# A nanobody against Campylobacter indole-3-glycerol-phosphate synthase

The starting design is a nanobody that sits on its target mainly through CDR2 and CDR3. The target is Campylobacter indole-3-glycerol-phosphate synthase, possibly a single domain of it. All structures and binding outcomes here are computed predictions, and none has been measured.

Target: MLIFGHDLIKTPSFIFTHRNFRSEKGAIFCFEYDEKQIKEAKKQGVKFAIFVKEKDEIFLSNALGAEYLIFKDENLAKFGARAAEFYLFDSKILALVKELCHLEKYYEMGVDGVILESFIHLKS

Starting nanobody: QLQLVESGGGLVQAGGSMRLSCAASGSISTDMMGWHRQAPGKQRELVAAILNGDTAYDDSVKGRFTISRDNTKNTVYLQMNSLKVEDTAVYYCARWDIFTGRPDYWGQGTQVTVSS

This is the structural model for those sequences.
Amino acid sequence: MLIFGHDLIKTPSFIFTHRNFRSEKGAIFCFEYDEKQIKEAKKQGVKFAIFVKEKDEIFLSNALGAEYLIFKDENLAKFGARAAEFYLFDSKILALVKELCHLEKYYEMGVDGVILESFIHLKS
Amino acid sequence: QLQLVESGGGLVQAGGSMRLSCAASGSISTDMMGWHRQAPGKQRELVAAILNGDTAYDDSVKGRFTISRDNTKNTVYLQMNSLKVEDTAVYYCARWDIFTGRPDYWGQGTQVTVSS
Repeated sequence: MLIFGHDLIKTPSFIFTHRNFRSEKGAIFCFEYDEKQIKEAKKQGVKFAIFVKEKDEIFLSNALGAEYLIFKDENLAKFGARAAEFYLFDSKILALVKELCHLEKYYEMGVDGVILESFIHLKS
Repeated sequence: QLQLVESGGGLVQAGGSMRLSCAASGSISTDMMGWHRQAPGKQRELVAAILNGDTAYDDSVKGRFTISRDNTKNTVYLQMNSLKVEDTAVYYCARWDIFTGRPDYWGQGTQVTVSS
């Protein structure tokens, strides 16, 4: 299970961005599904994660090279996890969580991991 | 239902300073909060944002504006220094839903007018 947000677990930083990327080594830029943003991220060679709200975004985000697909809705996360297993996605499926507790729930959902809301950073 | 109320706007001369306040009706301690502005004939644009201990600024205000938050008062501030005539706008406080990448609650706005 991938876990993002524990002080003792070394991971890449996740950075929320609104329309502008700034070069930062090893960071994962997070944003909603937006093909203009995805095109720009690929042009700059930055790693990115998509906040997934709809089923089509699951398939398109994986095909477009997202490192992570981040879900708030549990049913959509379960669907995404099944699709990722069936099609052997390179993208990893993450549940967005408020606390690192009851982790067996996310195992049962079939997601690849969890990310704390408070782990997502804002950069100027 | 979160309510946001801006205050502190008014008339100021170029080079002057002003502090805006945004009082929230509930806790905003873990929320992404932003100050936006809308100049006459222009679209509303994000000026400054705060999320936990992180801040971000539009290039046009970097070094002049400072966003801060007092979680005990559920209040977000915008300290504006070295004001320019082009900073004239209605300033809005907003809460962002990071997941959607959009504001989900807005204040009514406060007018800032910078005279030469």

Residues are numbered sequentially along each chain, without an antibody numbering scheme. In CDR2, Leu51, Asp54 and Ala56 gather around target Leu122. In CDR3, Phe99 lies among target Phe51, Val52, Lys53, Phe71 and Lys72, Trp96 rests on target His18, and Arg102 forms a salt bridge with target Glu32. Binder Ile98 shares target Phe16 with Met32 of CDR1.

## Variant 1: p.Leu51Ile

Binder Leu51, which rests against target Leu122, becomes its isomer isoleucine. The change is predicted to impair binding and is dropped. Ile51 still meets Leu122, and binder Asp97 even gains a salt bridge to target Lys72, so the contacts do not explain the loss.

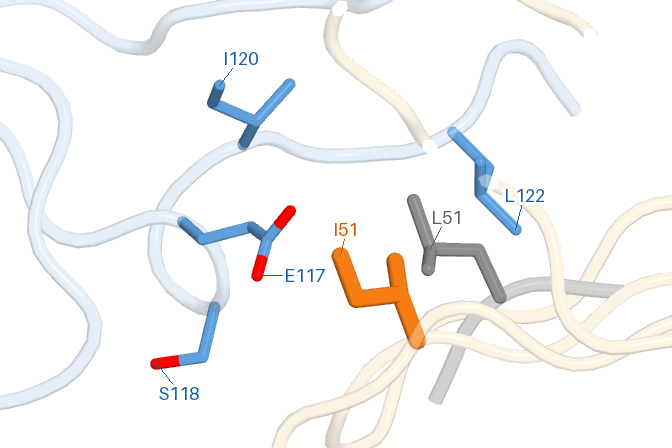
Mutation p.Leu51Ile, with the old side chain gray, the new one orange, and target Glu117, Ser118, Ile120 and Leu122 blue. Here and below, any dashes link polar atoms that lie close in one sampled model; the discussion ignores those that don't recur across predictions.

## Variant 2: p.Tyr57Ser

Serine replaces binder Tyr57, which only grazes target Ser124. Predicted binding is about the same, and the starting design remains the running best. Ser57 makes no lasting contact, which suggests that the ring contributes little.

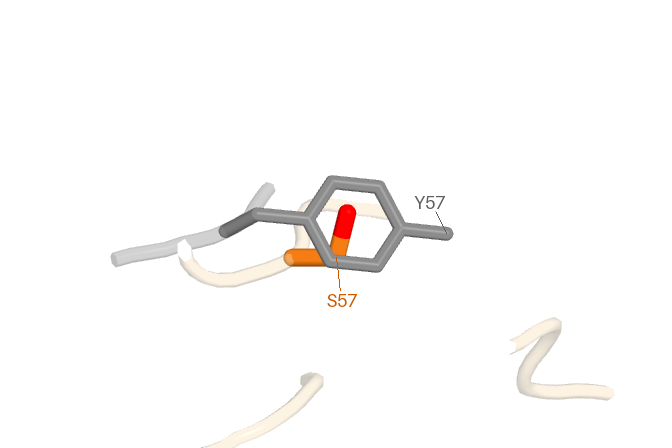
Mutation p.Tyr57Ser, with no target residue near enough to draw.

## Variant 3: p.Asp54Trp/p.Ile98Phe

Two binder residues become aromatic: Asp54, which hydrogen-bonds to target His121 and the Leu122 backbone, and Ile98, which touches target Phe16. The modelled interaction gets much weaker. No reliable pose emerges. Lost hydrogen bonds or added bulk could be responsible, and the two mutations cannot be separated.

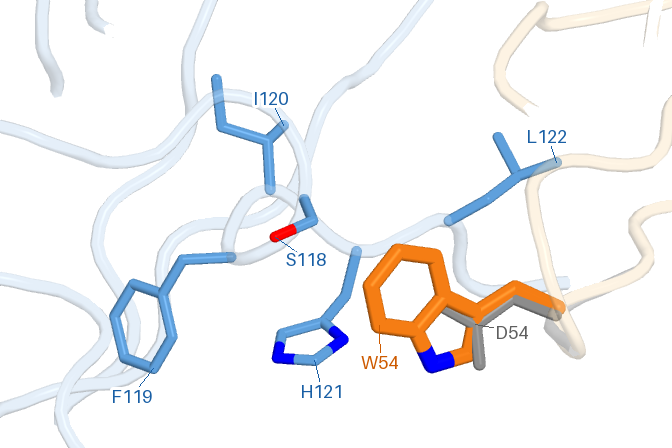
Mutation p.Asp54Trp laid onto the earlier design's pose, beside target Ile120, His121 and Leu122.

## Variant 4: p.Leu51Ile/p.Gly53Glu

Isoleucine again replaces binder Leu51 beside target Leu122, while binder Gly53, which has no stable contact, becomes glutamate. This pair is expected to reduce affinity. Ile51 keeps its partner and Glu53 finds none. Since p.Leu51Ile is unfavorable alone, the glutamate need not be the cause.

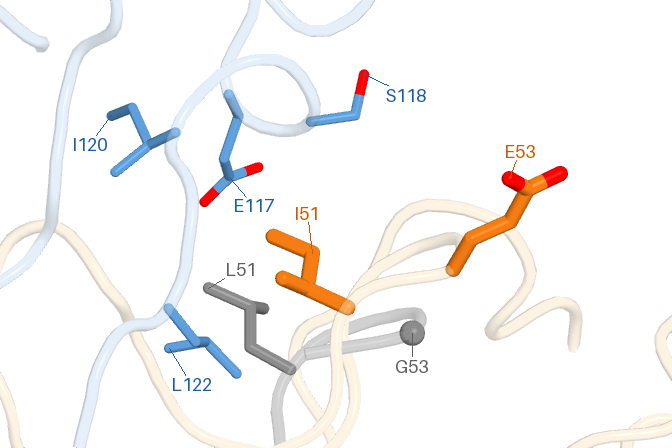
Mutations p.Leu51Ile/p.Gly53Glu near target Glu117, Ser118, Ile120 and Leu122.

## Variant 5: p.Phe99Leu

Binder Phe99, nestled by target Phe51, Phe71 and their neighbors, is trimmed to leucine. The mutation is predicted to be very harmful. The nanobody can no longer be placed with confidence, probably because a smaller aliphatic group cannot supply the ring's broad packing surface.

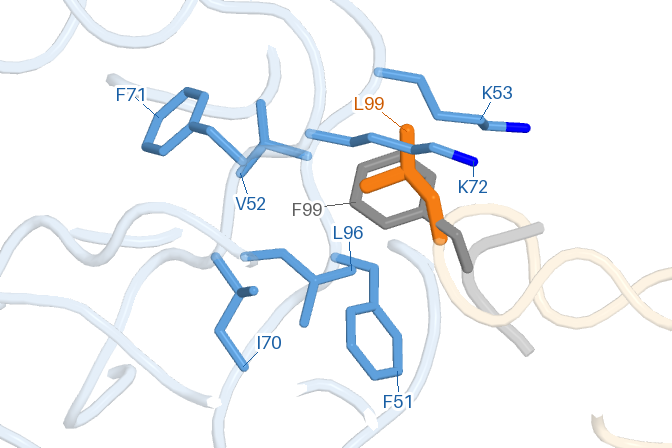
Mutation p.Phe99Leu among target Phe51, Lys53, Phe71, Lys72 and Leu96.

## Variant 6: p.Phe99Ile/p.Arg102Asn

Here binder Phe99 becomes isoleucine, and binder Arg102, the salt-bridge partner of target Glu32, becomes asparagine. Predicted affinity falls sharply. Again the pose is uncertain. Losing the ring may be enough, as in variant 5, though the lost charge could contribute.

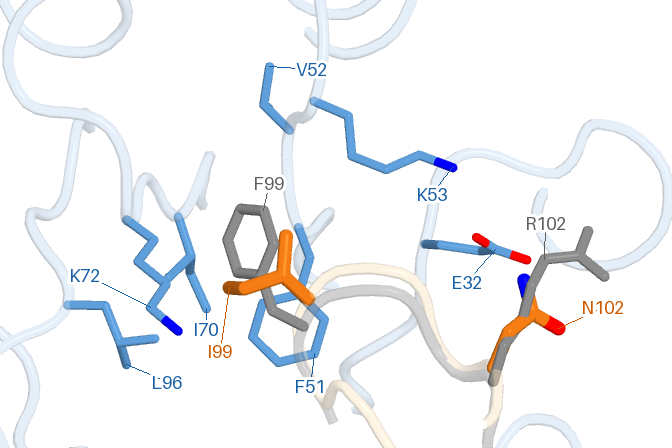
Mutations p.Phe99Ile/p.Arg102Asn with target Glu32, Phe51, Lys53 and Lys72.

## Variant 7: p.Asp31Glu/p.Asn52Arg

Binder Asp31, without a steady target partner, becomes glutamate, and binder Asn52, which brushes target Ser118, becomes arginine. Together they are expected to enhance affinity, and this becomes the running best. Arg52 lies against Ser118 and hydrogen-bonds to the backbone of target Ser118 and Ile120, while Glu31 stays unengaged. Arginine's long reach and several donors suit exposed carbonyls, making it the likelier contributor, although it is not tested alone.

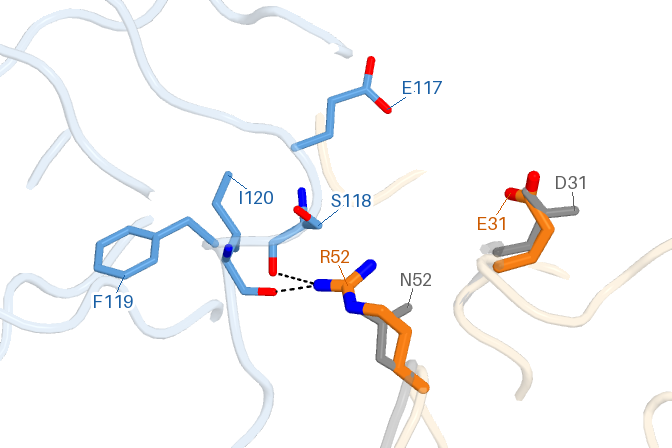
Mutations p.Asp31Glu/p.Asn52Arg with target Glu117, Ser118, Phe119 and Ile120.

## Variant 8: p.Trp96Asn/p.Phe99Trp

Asparagine replaces binder Trp96 on target His18, and tryptophan replaces binder Phe99 in its pocket. The pair is predicted to impair binding severely. Trp99 still occupies the pocket, touching target Ile70 instead of Val52, but Asn96 has no lasting contact. Uncovering His18, crowding the pocket, or both may account for the result.

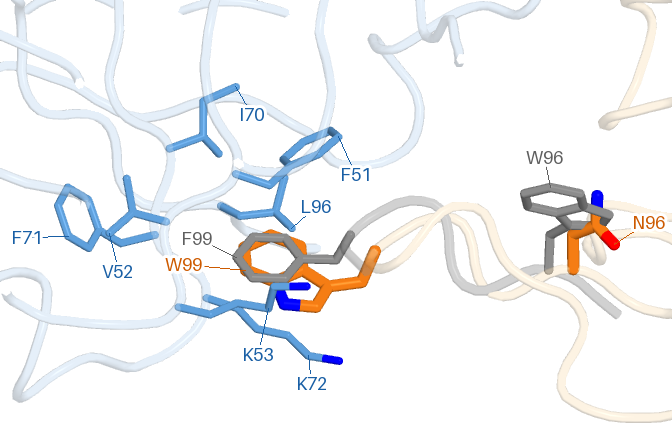
Mutations p.Trp96Asn/p.Phe99Trp with target Phe51, Ile70, Phe71 and Leu96.

## Variant 9: p.Gly101Ser

Binder Gly101, in faint contact with target Phe16, His18 and Glu32, becomes serine. The modelled interaction gets stronger, and the mutation joins the running best. Ser101 fits against Phe16 and Glu32 and hydrogen-bonds to the Glu32 backbone. A small polar side chain appears to fill space that glycine leaves empty.

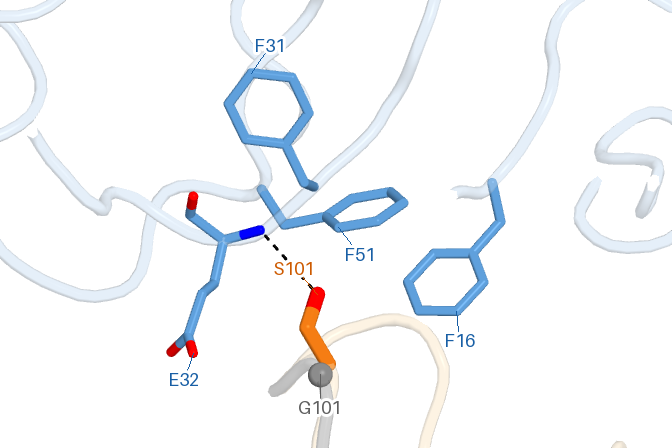
Mutation p.Gly101Ser beside target Phe16, Phe31, Glu32 and Phe51.

## Variant 10: p.Met32Trp

Tryptophan takes the place of binder Met32 on target Phe16. This is expected to reduce affinity greatly. Trp32 reaches target Phe16 and Leu122, but binder Trp96 and Ile98 both lose Phe16, and Trp96 also leaves target His18. The rigid indole seems to displace CDR3 from a surface that flexible methionine can share.

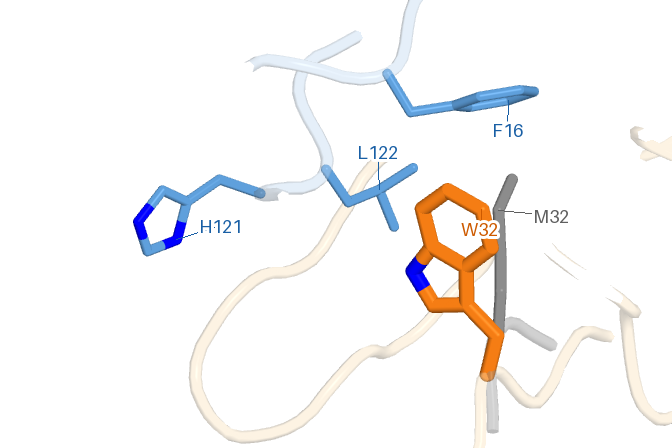
Mutation p.Met32Trp with target Phe16, His121 and Leu122.

## Variant 11: p.Ser101Asn

Binder Ser101, which touches target Phe16 and bonds to the Glu32 backbone, grows to asparagine. The change is predicted to be harmful. Asn101 hydrogen-bonds to target His18 but gives up both of those interactions, and binder Arg102 loses its salt bridge. The amide is probably too large for serine's niche.

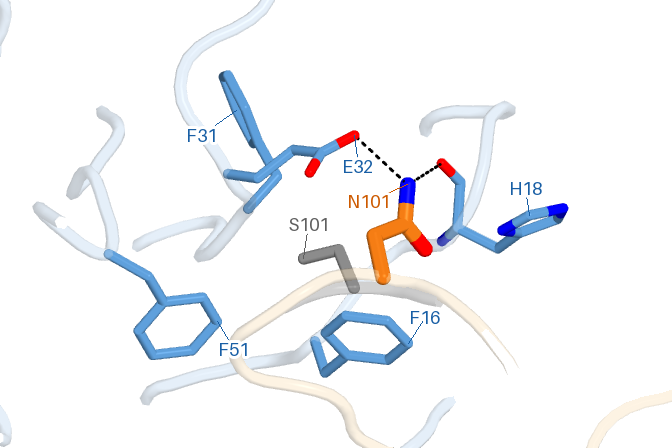
Mutation p.Ser101Asn near target Phe16, His18 and Glu32.

## Variant 12: p.Met32Phe/p.Trp96Ile

Binder Met32, on target Phe16, becomes phenylalanine, and binder Trp96, on target Phe16 and His18, becomes isoleucine. The modelled interaction weakens. Phe32 spans target Phe16 and Leu122, whereas Ile96 makes no stable contact. Either a ring at 32 or the missing ring at 96 could be the cause.

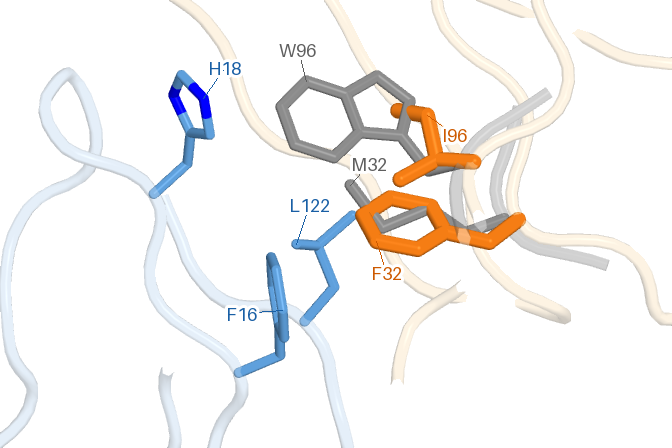
Mutations p.Met32Phe/p.Trp96Ile with target Phe16, His18 and Leu122.

## Variant 13: p.Ile50Val/p.Ser101Asp

Valine replaces binder Ile50, which skims target Leu122, and aspartate replaces binder Ser101 beside target Phe16 and Glu32. A large loss of affinity is predicted. Val50 remains marginal. Asp101 bonds to target His18 but loses the backbone hydrogen bond and puts a negative charge next to Glu32. Repulsion is a plausible cause, though the valine's share is unknown.

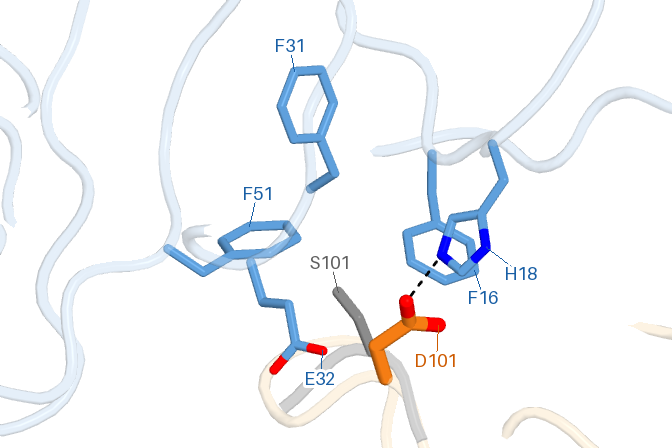
Mutation p.Ser101Asp beside target Phe16, His18 and Glu32.

## Variant 14: p.Thr100Leu/p.Pro103Ala

Binder Thr100, lightly touching target Glu32 and Lys53, becomes leucine, and binder Pro103, with no steady contact, becomes alanine. The pair is predicted to improve binding and is carried forward. Leu100 lies along target Lys53 and hydrogen-bonds to it through its own backbone. Binder Phe99 gains contact with target Leu96, while binder Arg102 loses its salt bridge. Leucine probably suits the hydrocarbon stem of the lysine.

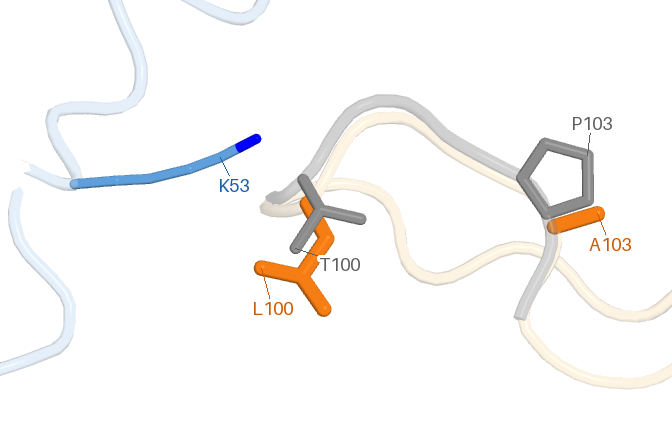
Mutations p.Thr100Leu/p.Pro103Ala with target Lys53.

## Variant 15: p.Leu51Phe/p.Tyr57Ala

Binder Leu51, now against target His121 and Leu122, becomes phenylalanine, and the unengaged binder Tyr57 becomes alanine. These mutations are expected to reduce affinity. The new ring keeps only Leu122, and binder Arg52 loses its hydrogen bonds to the target backbone. Because position 57 tolerates serine in variant 2, bulk at 51 is the likelier cause.

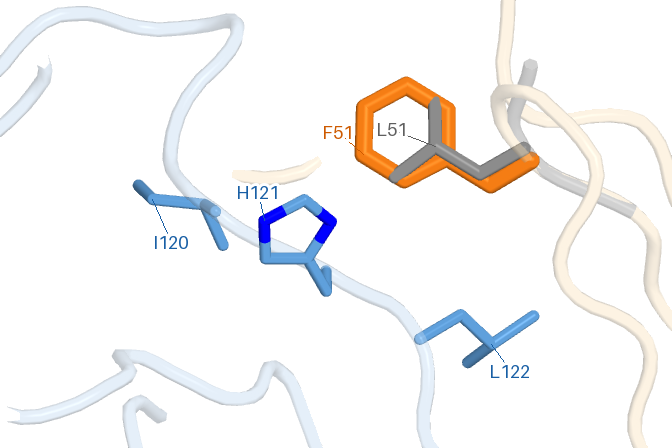
Mutation p.Leu51Phe near target Ile120, His121 and Leu122.

## Variant 16: p.Leu100Thr

Binder Leu100, on target Lys53, returns to threonine while Ala103 stays. The reversal is predicted to impair binding. Thr100 only grazes Lys53, and binder Phe99 loses target Leu96, although the Arg102 salt bridge returns. This isolates a benefit from leucine and suggests that its contacts outweigh that charge pair.

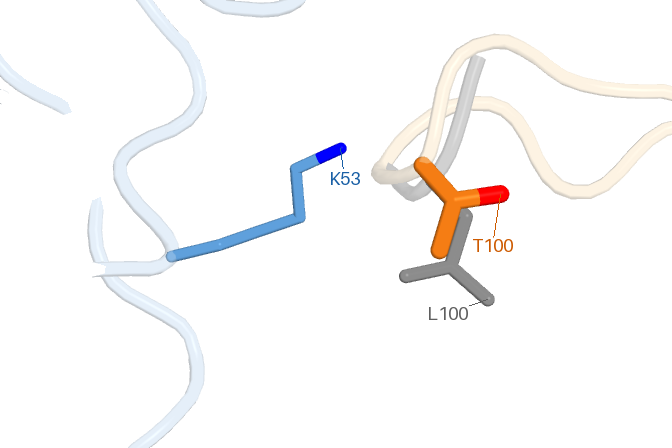
Mutation p.Leu100Thr beside target Lys53.

## Variant 17: p.Met32Leu/p.Leu100Arg

Leucine replaces binder Met32, now touching target Phe16 and Leu122, and arginine replaces binder Leu100 on target Lys53. The modelled interaction gets weaker, so neither is kept. Leu32 retains both partners, but Arg100 hardly engages Lys53. That points toward position 100, where a cation is a poor neighbor for lysine, without clearing Leu32.

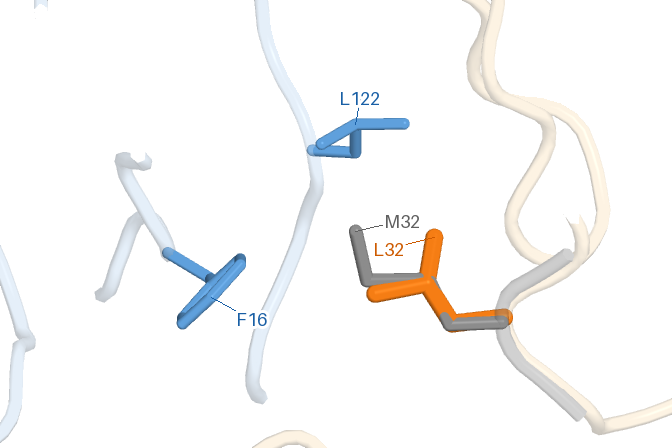
Mutation p.Met32Leu with target Phe16 and Leu122.

## The final design

The overall best is variant 14, which carries p.Asp31Glu/p.Asn52Arg/p.Thr100Leu/p.Gly101Ser/p.Pro103Ala. It is predicted to bind far better than the starting design, with a confidently modelled interface.

Final nanobody: QLQLVESGGGLVQAGGSMRLSCAASGSISTEMMGWHRQAPGKQRELVAAILRGDTAYDDSVKGRFTISRDNTKNTVYLQMNSLKVEDTAVYYCARWDIFLSRADYWGQGTQVTVSS

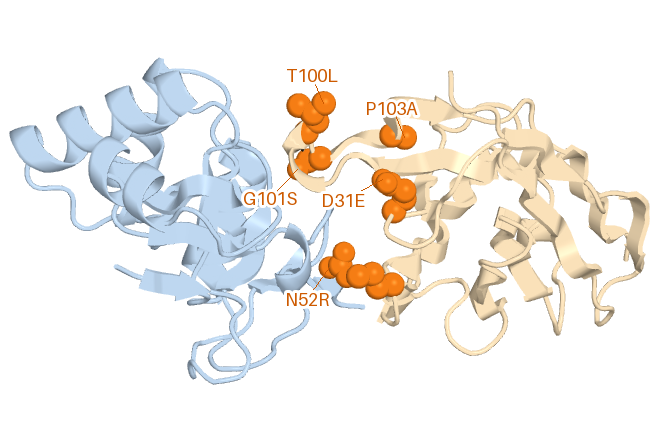
The whole final complex, with the target pale blue, the binder pale orange, and side chains that differ from the start as orange spheres.

## What this target wants

The predictions favor a CDR3 anchored by phenylalanine at 99, among target Phe51, Lys53, Phe71, Lys72 and Leu96. Beside it they favor leucine at 100 along target Lys53, and a small hydrogen-bonding serine at 101 against the target Glu32 backbone. Target Phe16 is best shared by binder Trp96, Ile98 and a flexible Met32, with Trp96 also covering target His18.

In CDR2, the favored design holds the target's C-terminal stretch with Leu51 on target His121 and Leu122, Asp54 hydrogen-bonding to the same pair, and Arg52 reaching the backbone of target Ser118 and Ile120. The evidence for binder positions 52, 54, 96 and 98 comes only from paired mutations. Binder Tyr57 and the Arg102 salt bridge appear dispensable.

The predictions disfavor an aliphatic residue at 99, isoleucine and probably phenylalanine at 51, and a bulky ring at 32. They also argue against a larger side chain at 101, and probably against charges that match their target neighbors: an acid at 101 beside Glu32, or a base at 100 beside Lys53.